Target, flagellar protein FliJ from Rhodobacterales: MTDYTQLATITEILLETELKRVRSHRQEVAALDLSLKQMDALREAALADGETVTARQQIGADTLWQGWLVQKRVELLRHMALAKAREDESLSHARRAFSRAQAAAALIGDQQRAARAKQMKTEADRLDALGTLRRVSSGDPA

Starting design, a 71-residue minibinder: MSRFSRFDDDDDDDLGDDELDRLEERAFEILLRILRRRGAPPDRIRRAGRRFMRGPSPDNQRRASRRLRRL

Folding the sequences together gives this model.
């Protein structure tokens, strides 16, 4: 396997791995976002429920429940901020890996173009040499 | 030529950070070998190497910088 092929293979493996990490972090952010929406929906549903005259007797339990919900929401927001930071970092890694893979492809393309140009020059020189030999062979020394 | 043909084919091949660092270092060494075989002058090799290693892996950045100084 040539050095060019090895470079392309390794940079492609690195890129695929980094894109996998981006997808994983995006899934984590989406899961946390869903959890926040579900929590907010439960809180809104609980607030919308009508209560009887005994609702005041349950204020202590409702206050503890609302306090727990506020604390849990703060925790989820903290985890989401961290997950978004990880996603942003993984995108930076993926962009670098993409640039490396493109650089490897460019080196391979340059090598291929140089090889074709050399082949074309060699063929042109061979044809010119044949033309020169034909002129010398058919010339009249007279 | 690199197409993105492998993006959907990659199953559960999860490389750890250490394996990724080793692959990055190997890719860096191959790049330097290619450029040296092409006869690139040391300053061009150093610029290409720095551009190639630019990014968020600090250990690999430090290793690359040390190797590039020895050119």
């Amino acid at each position: 396997m040539t050095d060019y092929t090895q470079l392309a293979t390794i940079t492609e493996i690195l890129l695929e791995t980094e894109l996998k990490r981006v997808r994983s972090h995006r899934q984590e952010v989406a899961a946390l976002d869903l959890s926040l929406k579900q929590m907010d929906a439960l809180r809104e549903a609980a607030l919308a429920d009508g209560e009887t005259v005994t609702a005041r007797q349950q204020i202590g339990a409702d206050t503890l429940w609302q306090g727990w919900l506020v604390q849990k929401r703060v925790e989820l927001l903290r985890h989401m901020a961290l997950a978004k930071a990880r996603e942003d970092e993984s995108l930076s890694h993926a962009r670098r890996a993409f640039s490396r893979a493109q650089a490897a492809a460019a080196l391979i393309g340059d090598q291929q173009r140089a090889a074709r140009a050399k082949q074309m020059k060699t063929e042109a020189d061979r044809l010119d040499a044949l033309g020169t030999l034909r002129r010398v062979s058919s010339g009249d020394p007279a | 030529m690199s197409r993105f043909s492998r993006f959907d084919d990659d199953d559960d091949d999860d490389l750890g950070d250490d394996e990724l660092d080793r692959l990055e270092e190997r890719a860096f060494e191959i790049l330097l070998r290619i450029l040296r075989r092409r006869g690139a002058p040391p300053d061009r090799i150093r610029r290409a190497g720095r551009r190639f290693m630019r990014g968020p892996s600090p250990d690999n950045q430090r290793r690359a910088s040390r190797r590039l100084r020895r050119l």

The site lay on the helices of FliJ, where Y4, L7, I10 and L14 formed a hydrophobic strip bordered by charged residues, including D3, K20, R21 and R100. Binder helix 2 ran along this strip, with further contacts from helix 3 and the flanking loops. All structures and binding effects described here came from computation, not experiment.

## Variant 1: R38M/R54M

R38M/R54M was predicted to bind more weakly than the starting design. R38, in helix 2, had hydrogen-bonded to target Y4, which methionine only grazed. Loop residue 54 lost its backbone hydrogen bond to target R96. New contacts from binder A64 to target F98, and from binder L68 to target R26 and L91, apparently did not compensate.

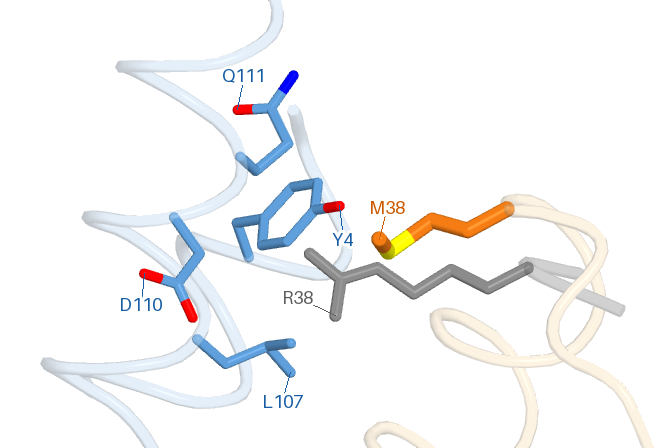
R38M beside target Y4, L107, D110 and Q111, with the old side chain in gray, the new one in orange and target residues in blue. Throughout, dashed lines are the polar contacts of just the one model drawn; the description keeps to bonds found in a majority of the models.

## Variant 2: G16T/I34Y

G16T/I34Y was expected to reduce affinity sharply relative to the starting design. Loop residue G16 had only brushed target R21, whereas I34, in helix 2, had rested against target D3 and Y4. The variant could not be placed reliably on the target. Tyrosine may have been too bulky, or threonine may have restricted the loop.

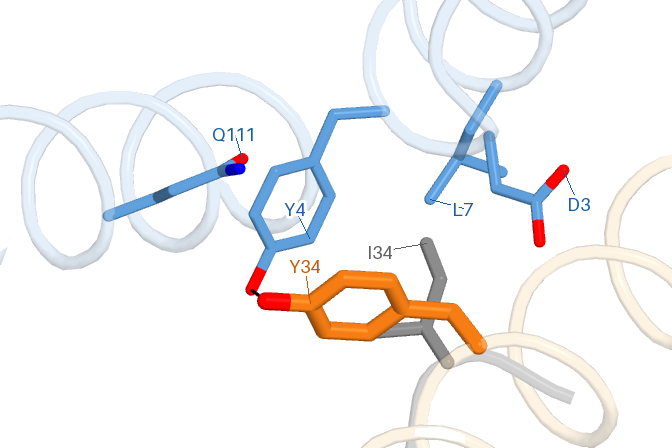
I34Y with target D3, Y4, L7 and Q111.

## Variant 3: G16D/L20V

G16D/L20V was predicted to bind more tightly than the starting design and became the running best. In a shifted pose, V20 of helix 2 kept the leucine's contact with target L14 but not with T17. D16, like the glycine, scarcely reached target R21. A smaller side chain may have let the helix settle, or the added negative charge may have suited the nearby arginine, but neither mutation was tested alone.

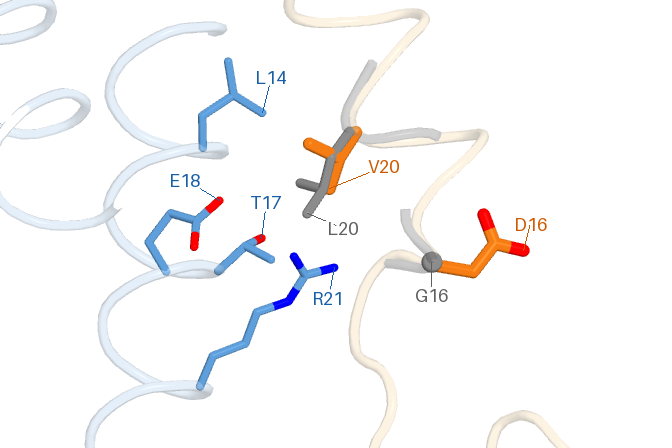
L20V and G16D with target L14, T17, E18 and R21.

## Variant 4: F52D/G55P

F52D/G55P was predicted to be very harmful compared with the running best. F52, in helix 3, had lain against target T11 and R100, with a backbone hydrogen bond to the latter. Aspartate retained only marginal contact with R100, loop residue 55 lost its faint contact with target R96, and the pose moved. Opposite charge seemed a poor substitute for a broad aromatic surface, although proline may also have distorted the loop.

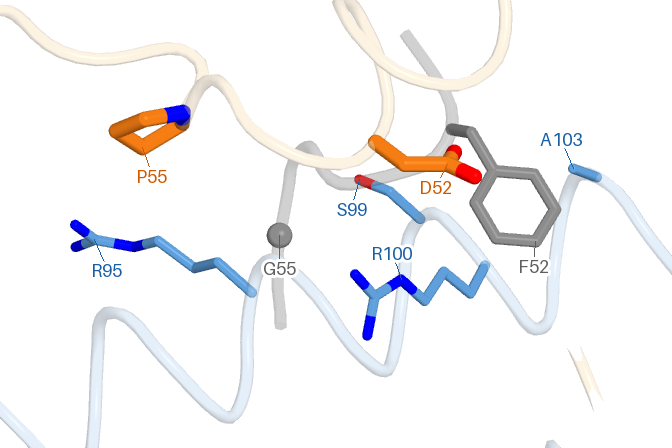
F52D and G55P with target R95, S99, R100 and A103, the old binder superposed on the new pose.

## Variant 5: L23F/I30R

For L23F/I30R, binding was predicted to be far worse than for the running best. Along helix 2, L23 had covered target I10 and L14, and I30 had fitted against target D3, Q6 and L7. No dependable binding geometry emerged for the variant. A rigid ring and a long, charged side chain could each have disrupted this close packing.

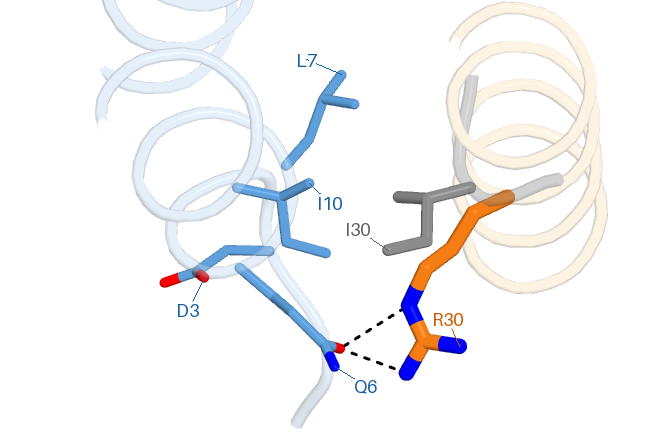
I30R with target D3, Q6, L7 and I10.

## Variant 6: R26E/R38Q

R26E/R38Q was predicted to be harmless, and the running best was retained. Despite the charge reversal, residue 26 of helix 2 still leaned on target I10, probably through the side-chain methylene groups. Q38 preserved the hydrogen bond to target Y4 but lost the one that R38 made to the backbone of target L107 in the running best. The pose shifted, suggesting some latitude in this arrangement.

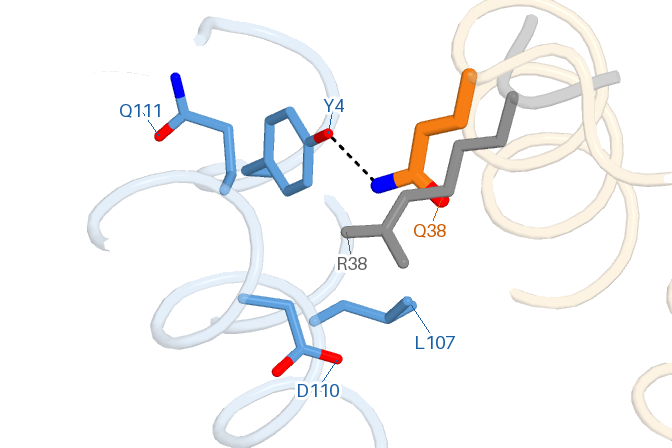
R38Q with target Y4, L107, D110 and Q111.

## Variant 7: I30V

I30V was expected to leave affinity about the same, so the running best stood. Valine, also β-branched but one carbon smaller, maintained the contacts with target D3, Q6 and L7. Binder I34 additionally reached target L7, perhaps offsetting the lost bulk.

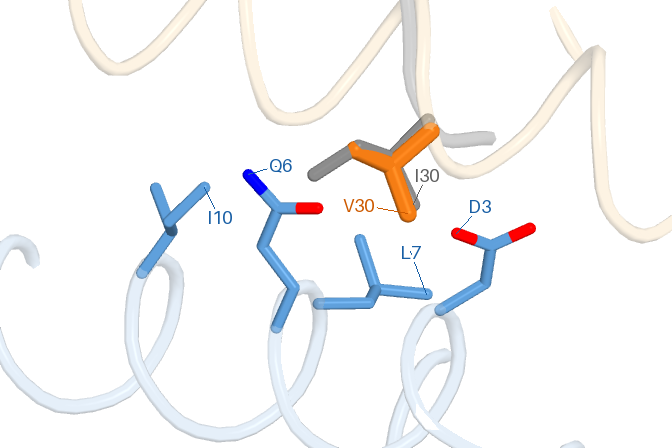
I30V with target D3, Q6, L7 and I10.

## Variant 8: L23V

L23V was predicted to bind much more weakly than the running best. Valine still touched target I10 and L14, but the pose changed. The contacts alone did not explain so large an effect. Leucine's longer reach may have set the spacing between the helices, and its greater helix propensity may also have mattered.

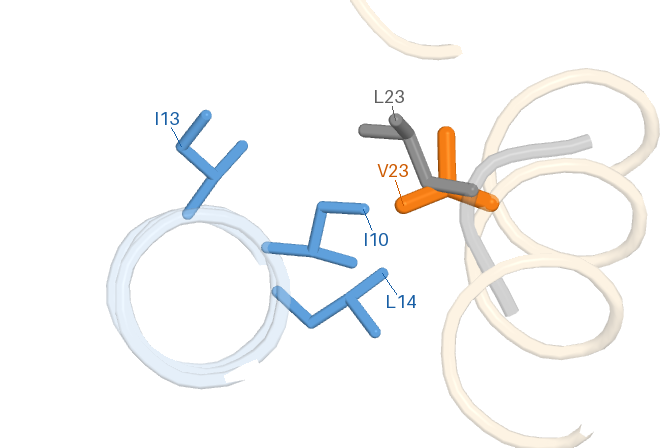
L23V with target I10, I13 and L14.

## Variant 9: R38L/F52E

Against the running best, R38L/F52E was expected to reduce affinity greatly. The modelled complex was too uncertain for contacts to be assigned. A leucine side chain could not supply the hydrogen bonds of R38 to target Y4 and L107, and glutamate lacked the ring that had covered target T11 and R100. Either loss could have been responsible.

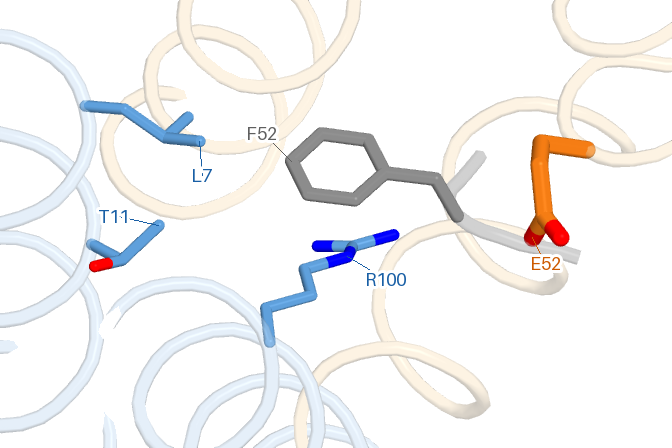
F52E with target L7, T11 and R100, the variant superposed on the earlier design's pose.

## Variant 10: L15H/F52K

L15H/F52K was predicted to bind far worse than the running best. Loop residue L15 had contacted target T17 and formed a backbone hydrogen bond to target R21. The variant's position on the target remained unresolved. Lysine at 52 may have been repelled by target R100, but the poor predictions with either charge pointed more toward loss of the phenyl ring. Every F52 replacement was paired with another mutation, so this remained an inference.

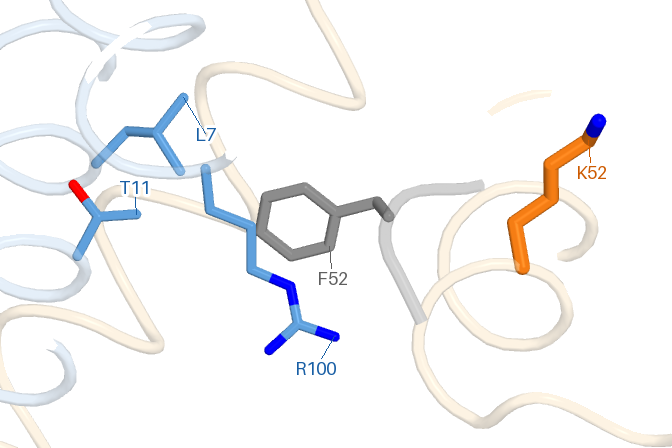
F52K with target L7, T11 and R100, the variant superposed on the earlier design's pose.

## Variant 11: D16W

D16W was predicted to be strongly harmful relative to the running best. Whereas aspartate had hardly met target R21, tryptophan spread across target T17, K20 and R21. However, the pose shifted and binder L15 lost its backbone hydrogen bond to R21. The indole may have gained its contacts by displacing the loop, while also removing a negative charge from a basic patch.

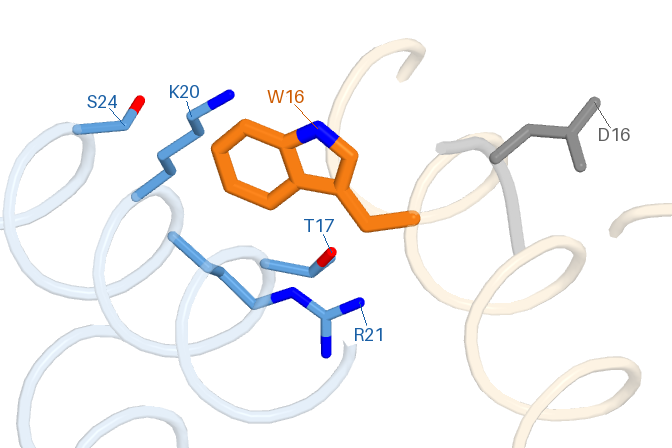
D16W with target T17, K20, R21 and S24.

## Variant 12: P56S

P56S was expected to enhance affinity and was carried forward, with G16D/L20V, as the new running best. The loop proline had only skimmed target H93, and serine made no persistent target contact. The contacts therefore did not account for the gain. Greater backbone freedom may have helped the neighboring helix 3 sit against the target.

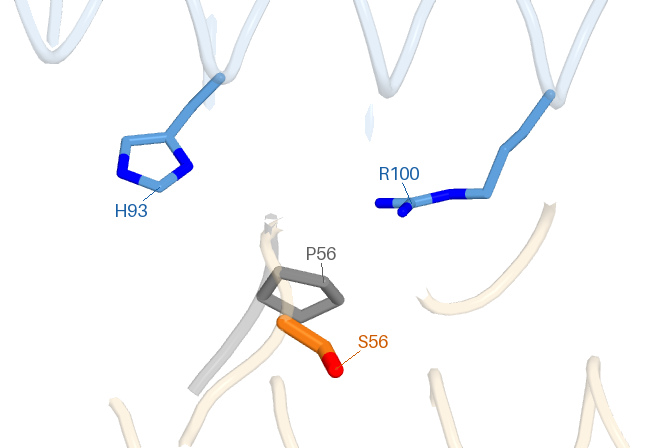
P56S with target H93 and R100.

## Variant 13: D8I

D8I was predicted to be harmless and was not adopted. Neither aspartate nor isoleucine at this position in helix 1 engaged the target consistently, so the added hydrophobic surface presumably had no partner.

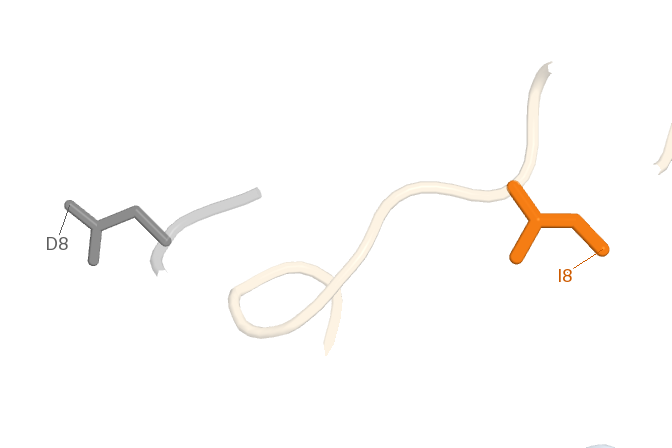
D8I, the old binder superposed on the new pose, with no target residue near enough to draw.

## Variant 14: F4L/S5N

With F4L/S5N, predicted binding was about level with the running best, which was kept. These helix 1 positions had no lasting target contact before or after mutation. Unlike F52, this phenylalanine appeared to contribute little to the interface.

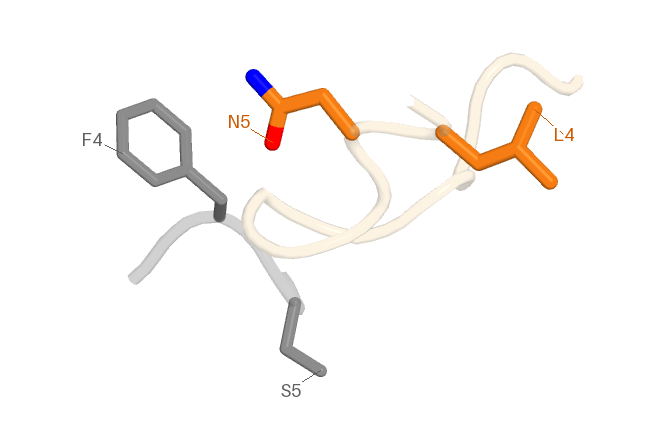
F4L and S5N, the old binder superposed on the new pose, with no target residue near enough to draw.

## Variant 15: D11P/R26L

D11P/R26L was expected to have little effect on affinity and did not replace the running best. Residue 11 formed no stable target contact, so any disturbance of helix 1 by proline probably mattered little. L26 lay against target I10, as arginine and glutamate had, suggesting that this contact needed only a stretch of aliphatic carbon.

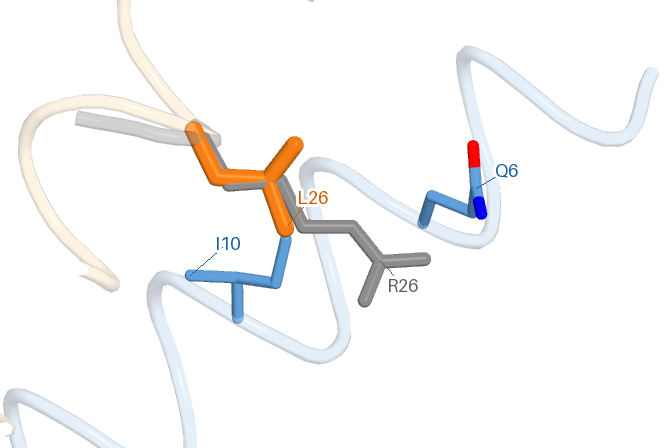
R26L with target Q6 and I10.

## Variant 16: I30V

I30V, now on the background containing P56S, was predicted to bind about as tightly as the running best and was not retained. V30 again met target D3, Q6 and L7. Binder R33 gained packing against target D3, and I34 against target L7, consistent with neighbors making up for the smaller side chain.

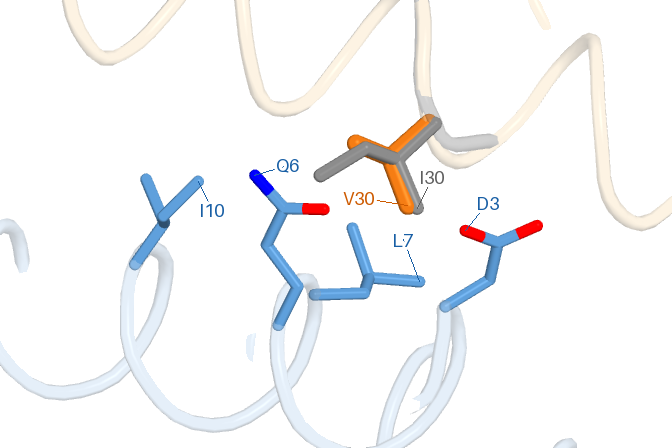
I30V with target D3, Q6, L7 and I10.

## Variant 17: F4L/D12G

Predicted affinity was essentially unchanged by F4L/D12G, and the running best remained. Both positions, in helix 1, lacked sustained target contact in either design. Glycine usually destabilizes a helix, but this segment seemed to carry little of the interface.

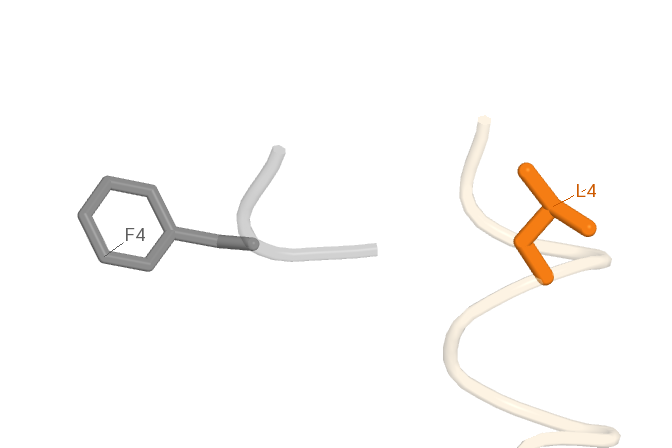
F4L, the old binder superposed on the new pose, with no target residue near enough to draw.

## Variant 18: R26L/I30V

R26L/I30V was predicted to bind neither better nor worse than the running best. L26 kept the contact with target I10, and V30 those with target D3, Q6 and L7. Binder R33 and I34 again added packing against target D3 and L7, respectively. Combining these tolerated mutations brought no expected benefit, and they were not kept.

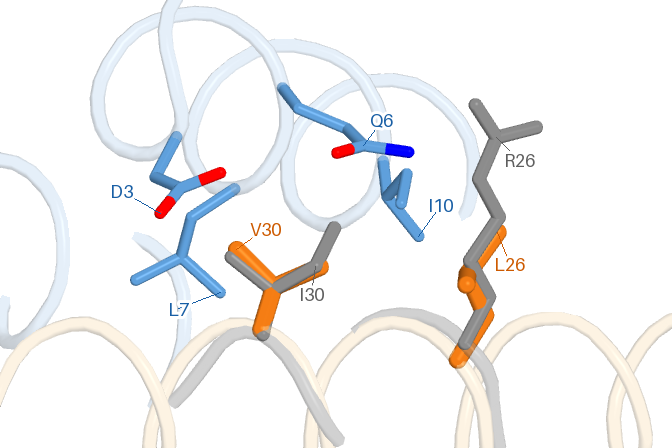
I30V and R26L with target D3, Q6, L7 and I10.

## Final design and preferences of the site

The best design overall was variant 12, carrying G16D/L20V/P56S. It had a confidently modelled interface and was predicted to bind better than the starting design.

Final sequence: MSRFSRFDDDDDDDLDDDEVDRLEERAFEILLRILRRRGAPPDRIRRAGRRFMRGSSPDNQRRASRRLRRL

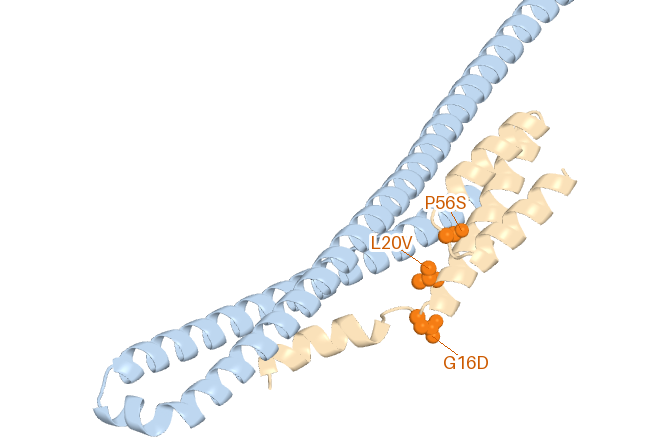
The final complex, with the target in pale blue, the binder in pale orange and side chains that differ from the start as orange spheres.

The predictions favored an aliphatic face on helix 2, formed by V20, L23, A27, I30 and I34, along the target strip from Y4 to L14. Leucine was clearly preferred to valine at 23, whereas 30 accepted isoleucine or valine, and 26 accepted arginine, glutamate or leucine. Phenylalanine appeared important at 52, where it covered target L7, T11 and R100 in the final design.

Complementary charges bordered this core: binder D17 paired with target R21, E24 with R100, R33 and R37 with D3, and R38 with D110. Position 38 seemed to favor a side chain able to hydrogen-bond to target Y4, either arginine or glutamine. In the loops, the predictions favored serine over proline at 56 and aspartate over tryptophan at 16, while the mutations tried in helix 1 made little difference.

The clearest changes to avoid were L23V and D16W, each predicted to be very harmful alone. Paired mutations also argued, less directly, against charge at 52, arginine at 30, aromatic rings at 23 or 34, and nonpolar side chains at 38.